Target, a HIT family hydrolase from bacteria (possibly one domain of it): MERLWAPWRMEFIKGARDTAGCIFCDNLGPENKLLLYKGNISAVMLNKFPYNNAHLLIFPLRHTRDIEDLASEEYQNLFALIQQSVSILRSELNPDGFNIGLNLGRAAGAGVDGHIHFHIVPRWNGDNNFMPVISETKVMPEHLDSAYNKLKPYFDKL
Starting binder, a 67-residue minibinder: NPNEEIARSAVRLLKSPEERADLLRRIYNHVQENPDQFNVKGAIRFVFDLAREFGVLDLLIAALKAQ

Structure prediction before any mutation:
């Protein structure tokens, strides 16, 4: 039985304890090279601490915590954006499958429990996931830049 | 395989043979310590193939013997 991999690292958790802001709300500027798409209602970001290649976070622009607080327009927009994101990932990366979902609350494993966000994690059959070792290296920023440059043009067309 | 290409890219971005061999040693150890998460024979073969590709096979072997 595999352990659940946390979507965050201890250093991220310590940093969140020391900050006053929301990492989603505070990083919606065009200078953020993890931000793939910002619409009128929702956004798509690359996860800085991915479980697997091209791990996406999809979230409403409004800072809200609970899934039952999402307005009808927000839920519809979020799910449409999830569909569009899956379509882009499928055509550009040819994954064999996806894990799609969310963690509500810290007890369910949420690293950021104040701003609701969905995870899209592409998967490939038989993949040897070396990300735990590679994410500790100085090359992770370069890997994230490469993923951003590959995906950004397709998200720009939305 | 995207994860293998990510590992290859990470090795390529390291500039010294010693850093390259050390990353490959760490990948080797991670596979051996987590055999239920890998096709171990295939993953180990990939590590040595990558060491040959970047010309660091002797360094990798020496690092594995020294640990």
């Amino acid at each position: 039985m595999e352990r659940l991999w946390a979507p965050w690292r201890m250093e991220f958790i310590k940093g969140a304890r020391d900050t006053a802001g929301c990492i989603f709300c505070d990083n919606l500027g065009p200078e953020n090279k993890l931000l793939l798409y910002k619409g009128n209602i929702s956004a798509v970001m690359l996860n800085k601490f991915p479980y697997n290649n091209a791990h996406l976070l999809i979230f409403p622009l409004r800072h809200t915590r609970d899934i039952e607080d999402l307005a009808s327009e927000e839920y519809q927009n979020l799910f449409a954006l999830i569909q569009q994101s899956v379509s882009i990932l499928r055509s550009e990366l040819n994954p064999d499958g996806f894990n799609i979902g969310l963690n509500l609350g810290r007890a369910a494993g949420a690293g950021v429990d104040g701003h609701i966000h969905f995870h899209i994690v592409p998967r490939w059959n038989g993949d040897n996931n070396f990300m735990p070792v590679i994410s500790e290296t100085k090359v992770m920023p370069e890997h994230l830049d490469s993923a951003y440059n590959k995906l950004k043009p397709y998200f720009d067309k939305l | 395989n995207p994860n293998e290409e990510i590992a290859r890219s990470a090795v390529r971005l390291l500039k010294s043979p010693e850093e390259r061999a050390d990353l490959l040693r760490r990948i080797y150890n991670h596979v051996q310590e987590n055999p239920d998460q890998f096709n171990v024979k295939g993953a180990i073969r990939f590590v040595f193939d990558l060491a040959r590709e970047f010309g660091v096979l002797d360094l990798l072997i020496a690092a594995l013997k020294a640990q």

The HIT family takes its name from the histidine triad, a motif its members share. The site combines helical residues (Leu93, Met131 to Ile134, Glu136, Val139, Glu142, His143) with loop residues (Arg3, Asn52, Asn53, Trp124, Gly126 to Phe130, Thr137, Lys138). It therefore offers a greasy strip around Phe130, Val133 and Ile134, a polar, acidic loop around Asp127, and scattered charges.

The binder is a three-helix protein. In helix 1, Pro2 lies against the target's Trp124, Asn3 hydrogen-bonds to Asn52, and Ile6, Ala7, Ala10 and Leu13 line the greasy side. In helix 2, Arg26 pairs with the target's Glu136 and Ile27 covers Phe130 and Val133. Phe38, in the loop before helix 3, and Phe46, within helix 3, both reach Phe130. Structures and effects alike are computed, not measured: each reported effect rests on an interface score from a structure prediction model. A mutant predicted to improve on the baseline replaces it; otherwise the baseline stands.

The first mutant is Asn3Ser/Leu23Ile/Ala43Tyr. Asn3 hydrogen-bonds to the target's Asn52 and touches Asn128 and Asn129; Leu23, in helix 2, only grazes Val133 and Thr137; Ala43, at the start of helix 3, sits on Phe130. Together the three mutations are expected to reduce affinity. The model does not place this mutant reliably, so there are no new contacts to read, and the loss cannot be assigned to any one mutation.

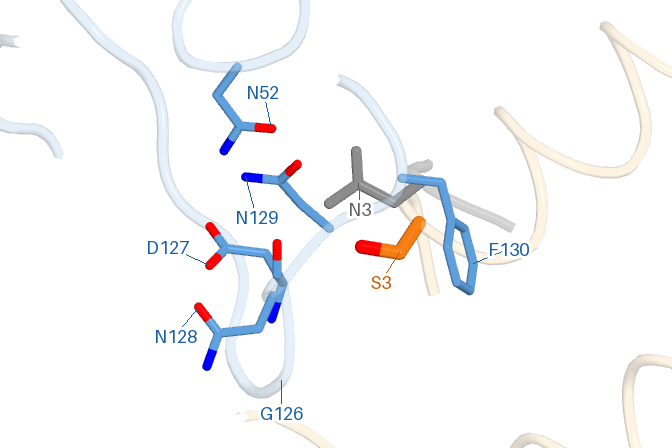
Close-up of Asn3Ser, old side chain gray and new one orange, with target residues including Asn52, Asn128 and Asn129 in blue. These views use one predicted model apiece and draw its polar contacts as dashes; the description keeps to bonds found in a majority of the models.

Next comes Arg26Glu alone. Arg26, in helix 2, lies along the target's Val133 and forms a salt bridge with Glu136. The mutant is expected to reduce affinity, and its binding mode is not predicted with confidence. The likely reason is charge: a glutamate here would put a negative group near the target's own Glu136, where the arginine had an attractive partner.

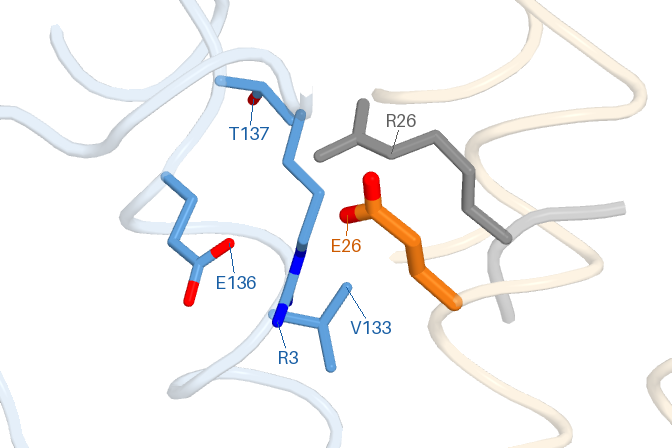
Close-up of Arg26Glu with the target's Arg3, Val133, Glu136 and Thr137.

Ile27Phe changes a helix 2 residue that rests on the target's Phe130 and Val133. This mutation is expected to enhance affinity, and the mutant becomes the new baseline. Phe27 keeps both contacts and adds Ile134, while the neighboring Ala7 loses its contact with Phe130. A larger aromatic side chain probably covers more of this greasy strip.

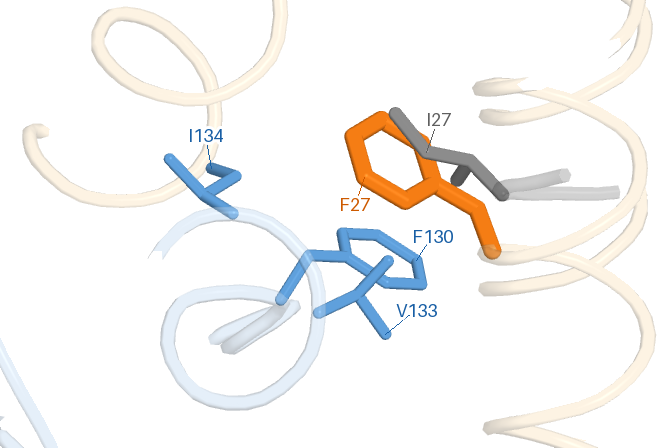
Close-up of Ile27Phe with the target's Phe130, Val133 and Ile134.

In the new baseline, Asn3 hydrogen-bonds to both Asn52 and Asp127 of the target and also touches Asn129. Asn3Gln keeps the amide but lengthens the side chain. It is expected to reduce affinity. Gln3 still bonds to Asn52 and lies against Asp127, but the hydrogen bond to Asp127 and the contact with Asn129 are gone, which suggests that the shorter amide fits better.

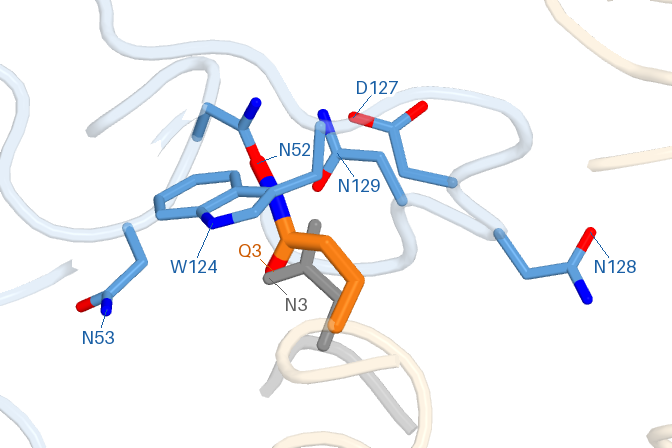
Close-up of Asn3Gln with target residues including Asn52, Asp127 and Asn129.

The Leu14His/Arg26Gln/Phe27Glu mutant changes three contact residues. Leu14, in the loop after helix 1, covers the target's Lys138 and Val139; Arg26 holds Glu136; Phe27 sits on Phe130, Val133 and Ile134. Affinity is expected to fall sharply, with no dependable placement on the target. A charged glutamate in a greasy pocket is a plausible contributor, but the mutations were not separated.

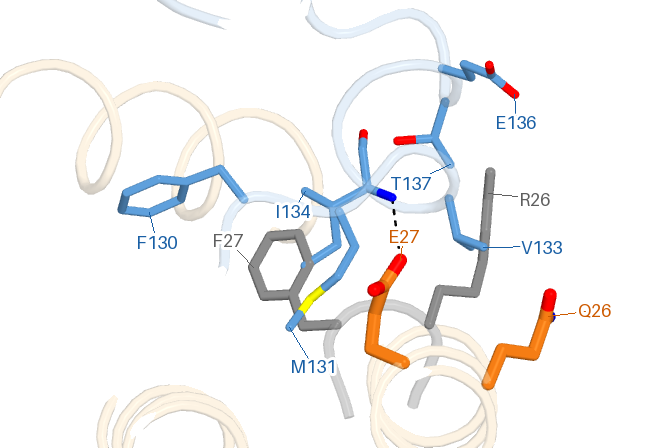
Close-up of Phe27Glu and Arg26Gln with target residues including Phe130, Val133, Ile134 and Glu136.

Asn3Lys returns to helix 1, replacing the amide that bonds to Asn52 and Asp127 with a long, positively charged side chain. The mutation is expected to reduce affinity strongly, and the model gives no trustworthy pose. Opposite charge to the target's Asp127 is evidently not enough in the prediction; lysine may be too long to stand in for the compact amide.

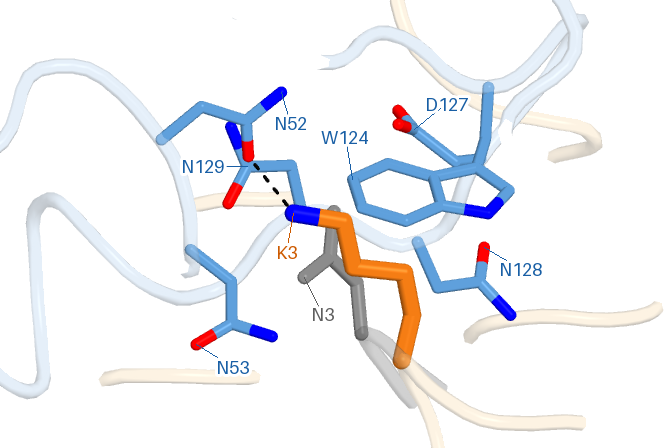
Close-up of Asn3Lys with target residues including Asn52, Asp127 and Asn129.

Arg26Lys/Phe27Val/Phe38His alters the Glu136 salt bridge, the greasy contact at position 27, and Phe38, which touches the target's Asn128, Asn129 and Phe130. A large loss of affinity is predicted. Lys26 merely skims Val133 and no longer pairs with Glu136; Val27 loses Ile134; His38 gains a hydrogen bond to the backbone of Asn129 but gives up Phe130. Smaller or more polar side chains probably cover the greasy surface less well, though the share of each mutation is unknown.

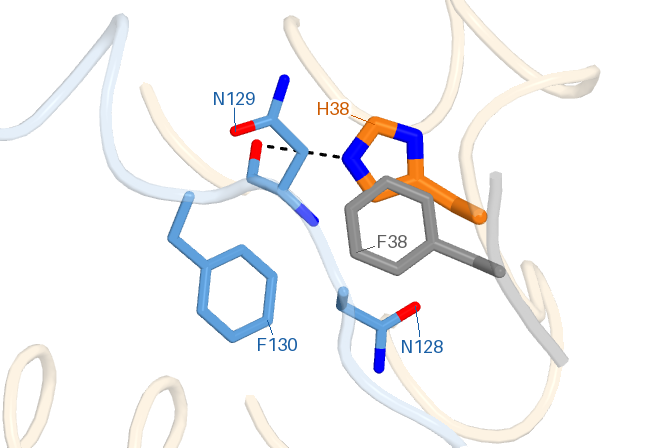
Close-up of Phe38His with the target's Asn128, Asn129 and Phe130.

Leu23His tests a helix 2 position at the edge of the interface, where leucine makes only slight contact with the target's Val133 and Thr137. Even so, the mutant is expected to reduce affinity greatly, and its pose is too uncertain to interpret. Histidine is more polar than leucine and may suit the surroundings of Val133 poorly.

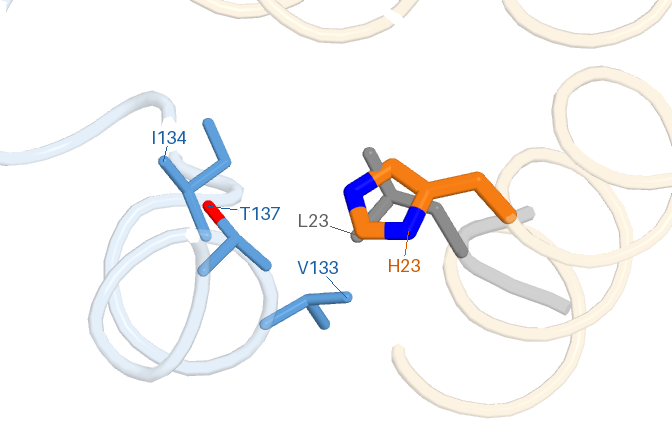
Close-up of Leu23His with the target's Val133, Ile134 and Thr137.

Asn1Lys/Pro2His/Phe38Tyr changes the start of the chain and the loop before helix 3. Asn1 just reaches the target's Gly126 and Asp127, Pro2 rests on Trp124, and Phe38 touches Asn128, Asn129 and Phe130. The combination is expected to enhance affinity, and it becomes the baseline. His2 now hydrogen-bonds to Asn53, covers Leu93 and Trp124, and bonds to Asp127 through its backbone; Tyr38 stays on Phe130 and adds a hydrogen bond to the backbone of Asn129. Lys1 remains marginal. Side chains that pair a ring with a polar group seem to suit this mixed surface, but the trial does not divide the credit.

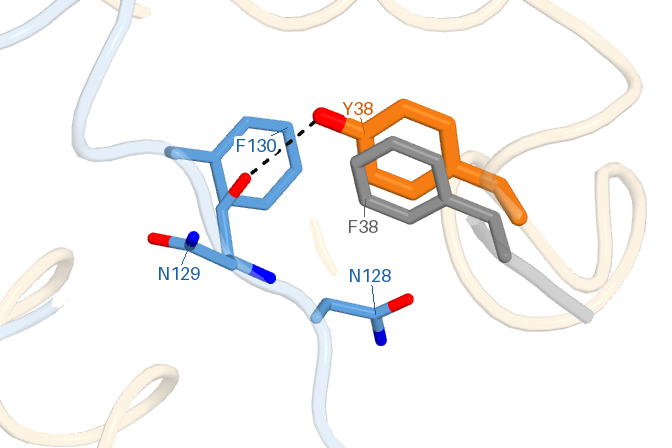
Close-up of Phe38Tyr with the target's Asn128, Asn129 and Phe130.

Lys1Pro/Leu14Gln/Phe27His replaces the marginal Lys1, the leucine over Lys138 and Val139, and the phenylalanine over Phe130, Val133 and Ile134. This mutant is expected to reduce affinity by a wide margin, and the predicted complex is not reliable. Two of the three mutations put more polar side chains against greasy target residues, which may be the cause.

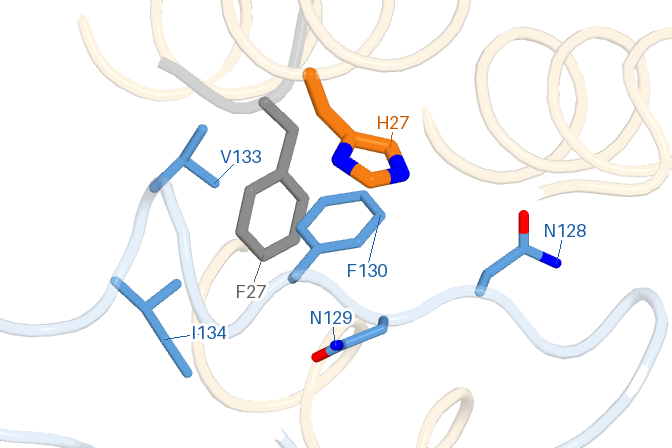
Close-up of Phe27His with target residues including Phe130, Val133 and Ile134.

In Lys1Tyr/Val31Met/Ala43Gln, the helix 2 residue Val31 starts out against the target's Phe130, while Lys1 and Ala43 have only faint contact with Asp127 and Asn128. The mutant is expected to lose much of the baseline's affinity. Gln43 now lies on Asn128, but Met31 has no lasting contact with the target, and hydrogen bonds from Asn3 to Asn52 and from Glu4 to Asn128 disappear. Added contact at position 43 does not make up for these losses, whichever mutation causes them.

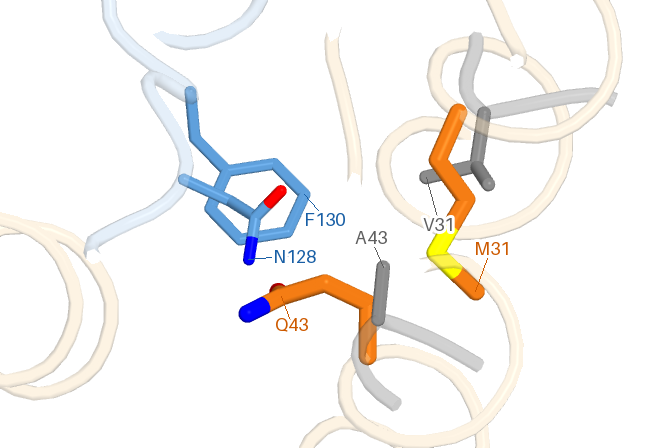
Close-up of Ala43Gln and Val31Met with the target's Asn128 and Phe130.

Lys1Gln/Tyr38Leu/Ala43His removes Tyr38, which sits on the target's Phe130 and hydrogen-bonds to the backbone of Asn129, along with the two peripheral residues. Affinity is expected to drop, though less severely than in the previous mutant. His43 gains Asp127 and Asn128, whereas Leu38 and Gln1 keep no stable contact. Leucine has neither the ring nor the hydroxyl of tyrosine, a likely but unisolated part of the loss.

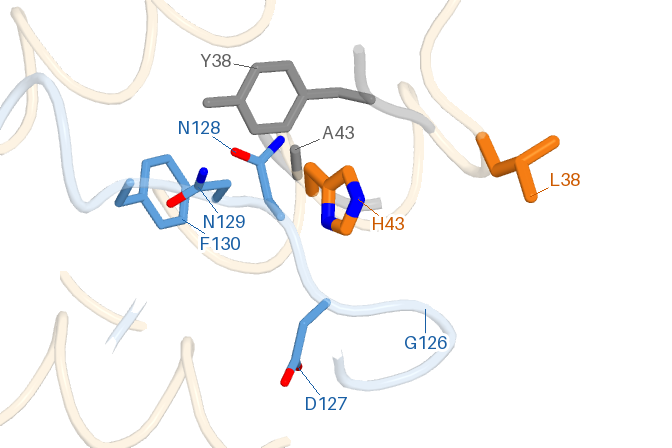
Close-up of Ala43His and Tyr38Leu with target residues including Asp127, Asn128, Asn129 and Phe130.

Gly42Glu is a single mutation at the start of helix 3, where the glycine comes only marginally near the target's Asn128. It is expected to enhance affinity and is carried forward as the baseline. Glu42 has the same marginal contact as the glycine, so the contacts do not explain the gain.

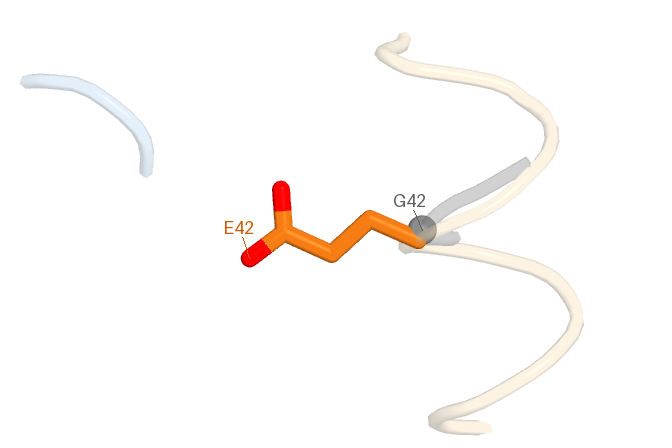
Close-up of Gly42Glu, with no target residue close enough to be drawn.

Glu4Ser/Leu23Met/Phe46Met spans all three helices. Glu4 hydrogen-bonds to the target's Asn128 and, through its backbone, to Asp127, despite the like charge of Asp127 nearby; Leu23 is peripheral; Phe46 rests on Phe130. The mutant is expected to reduce affinity heavily. Met23 gains Thr137 and Met46 stays on Phe130, but Ser4 loses both hydrogen bonds. That loss is a reasonable suspect, although the three mutations came together.

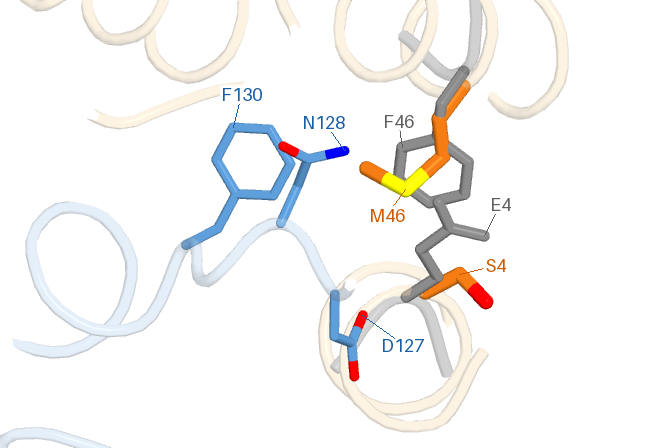
Close-up of Glu4Ser and Phe46Met with the target's Asp127, Asn128 and Phe130.

His2Tyr/Ile6Gln/Tyr38Asp alters three established contacts: His2 with Asn53, Leu93, Trp124 and Asp127; Ile6 with Asn53 and His143; Tyr38 with Phe130 and Asn129. A steep fall in affinity is predicted. Tyr2 still covers Asn53, Leu93 and Trp124 but forms no hydrogen bond, Gln6 gains one to His143, and Asp38 has no steady contact. A small, charged aspartate is a poor match for Phe130, which may account for part of the result.

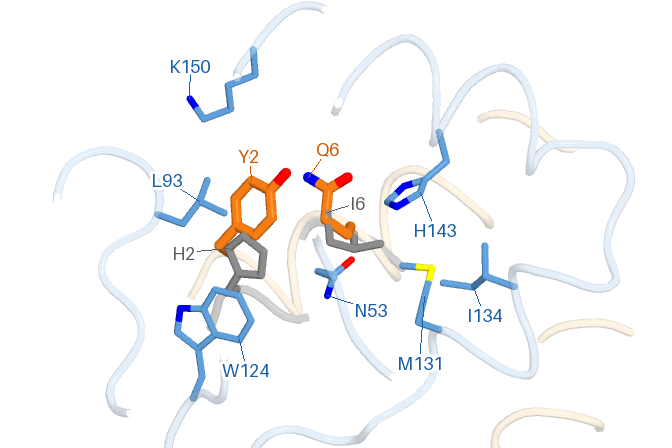
Close-up of His2Tyr and Ile6Gln with target residues including Asn53, Leu93, Trp124 and His143.

Glu4Leu tests position 4 by itself, removing the side chain that bonds to Asn128 and sits near the like-charged Asp127. The mutation is expected to reduce affinity strongly. Leu4 keeps the backbone hydrogen bond to Asp127 but loses the one to Asn128, and Arg26's salt bridge with Glu136 also vanishes. Relieving the like charges evidently does not pay in the prediction; a greasy side chain cannot replace the polar contact with Asn128.

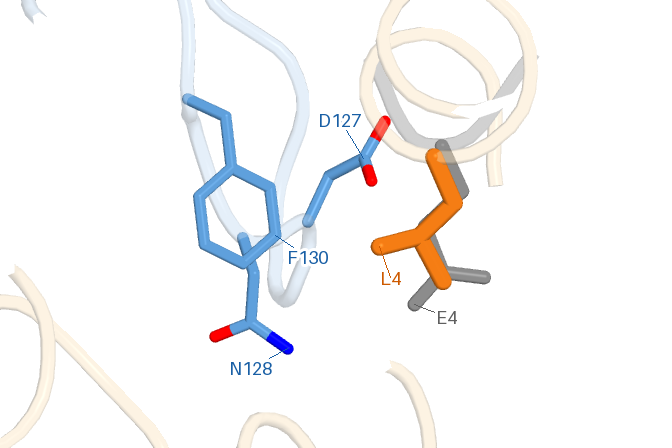
Close-up of Glu4Leu with the target's Asp127, Asn128 and Phe130.

Leu14Ile is a subtle change in the loop after helix 1, where leucine covers the target's Lys138 and Val139. It is expected to reduce affinity. Ile14 keeps Val139 but loses Lys138, and the nearby salt bridge from Glu19 to Lys138 is lost too. Since the two side chains match in size and polarity, shape is the likely difference.

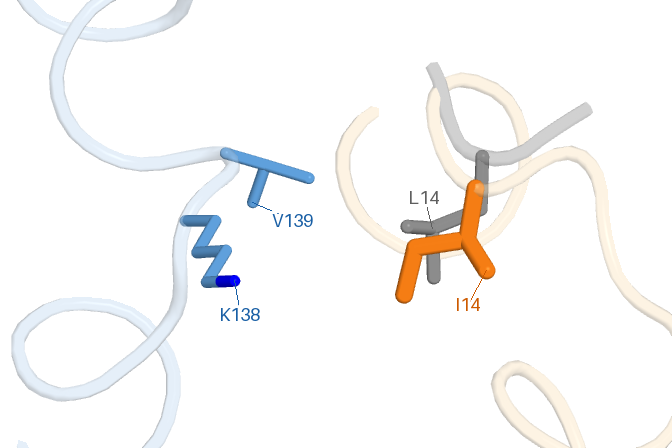
Close-up of Leu14Ile with the target's Lys138 and Val139.

His2Ser isolates position 2, where histidine bonds to Asn53, covers Leu93 and Trp124, and makes a backbone hydrogen bond to Asp127. Affinity is expected to fall far below the baseline's. Ser2 retains only a faint contact with Asp127. Serine is probably too small to reach what the histidine ring covers.

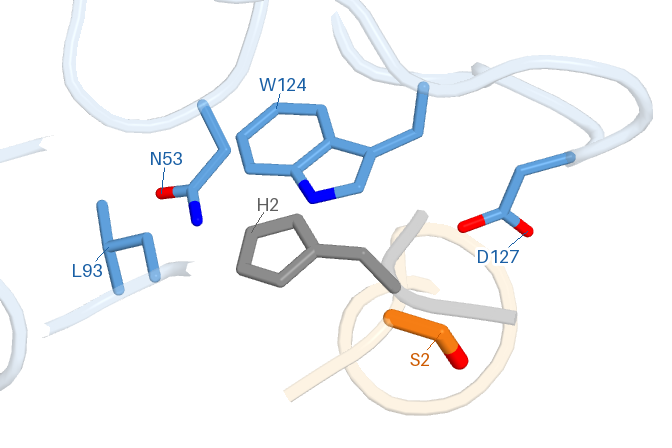
Close-up of His2Ser with the target's Asn53, Leu93, Trp124 and Asp127.

Ala7Ile/Arg26Gln/Phe27Tyr enlarges Ala7, which only brushes Phe130 and Ile134, neutralizes the arginine paired with Glu136, and adds a hydroxyl to the phenylalanine on Phe130, Val133 and Ile134. The mutant is expected to reduce affinity severely, and the model cannot settle on a binding mode. Losing the positive charge opposite Glu136 may contribute, but the effects remain entangled.

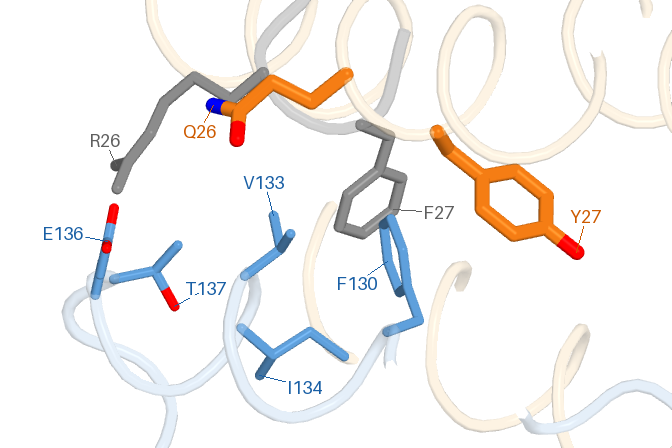
Close-up of Phe27Tyr and Arg26Gln with target residues including Phe130, Val133, Ile134 and Glu136.

The best design is therefore the Gly42Glu baseline, which carries Asn1Lys, Pro2His, Ile27Phe, Phe38Tyr and Gly42Glu relative to the start, and its predicted affinity is far better: KHNEEIARSAVRLLKSPEERADLLRRFYNHVQENPDQYNVKEAIRFVFDLAREFGVLDLLIAALKAQ

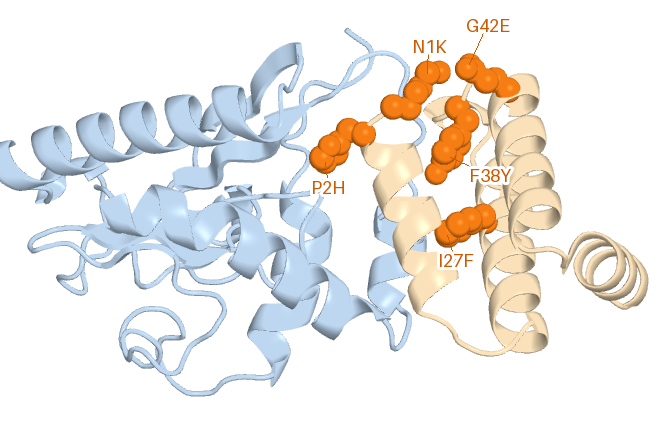
The whole final complex, target pale blue and binder pale orange, with the side chains that differ from the start as orange spheres.

For this target, the predictions favor a binder that serves both halves of the site. Over the greasy strip of Phe130, Val133 and Ile134, position 27 wants a large, nonpolar aromatic. Phenylalanine beats isoleucine directly; valine, glutamate, histidine and tyrosine all appear in losing mutants, but only alongside other mutations. Beside it, position 26 wants arginine to pair with Glu136. Glutamate alone is predicted to hurt, and lysine and glutamine fare badly in combinations.

Around the polar loop, position 3 favors a compact amide, since glutamine and lysine each lose on their own. Position 4 favors glutamate over leucine despite the nearby Asp127. Position 2 favors histidine, which both covers Trp124 and hydrogen-bonds to Asn53; serine alone is much worse. Tyrosine at position 38 looks suitable, touching Phe130 and bonding to the backbone of Asn129, but it was never tested apart from other mutations.

At the edges, leucine is favored over isoleucine at position 14 and over histidine at position 23, so weak contact does not make a position free to change. Glutamate at position 42 helps for reasons the contacts do not show. The things to avoid are a negative charge facing Glu136, long side chains in place of Asn3, a small residue at position 2 and, more tentatively, polar groups pressed against the greasy strip.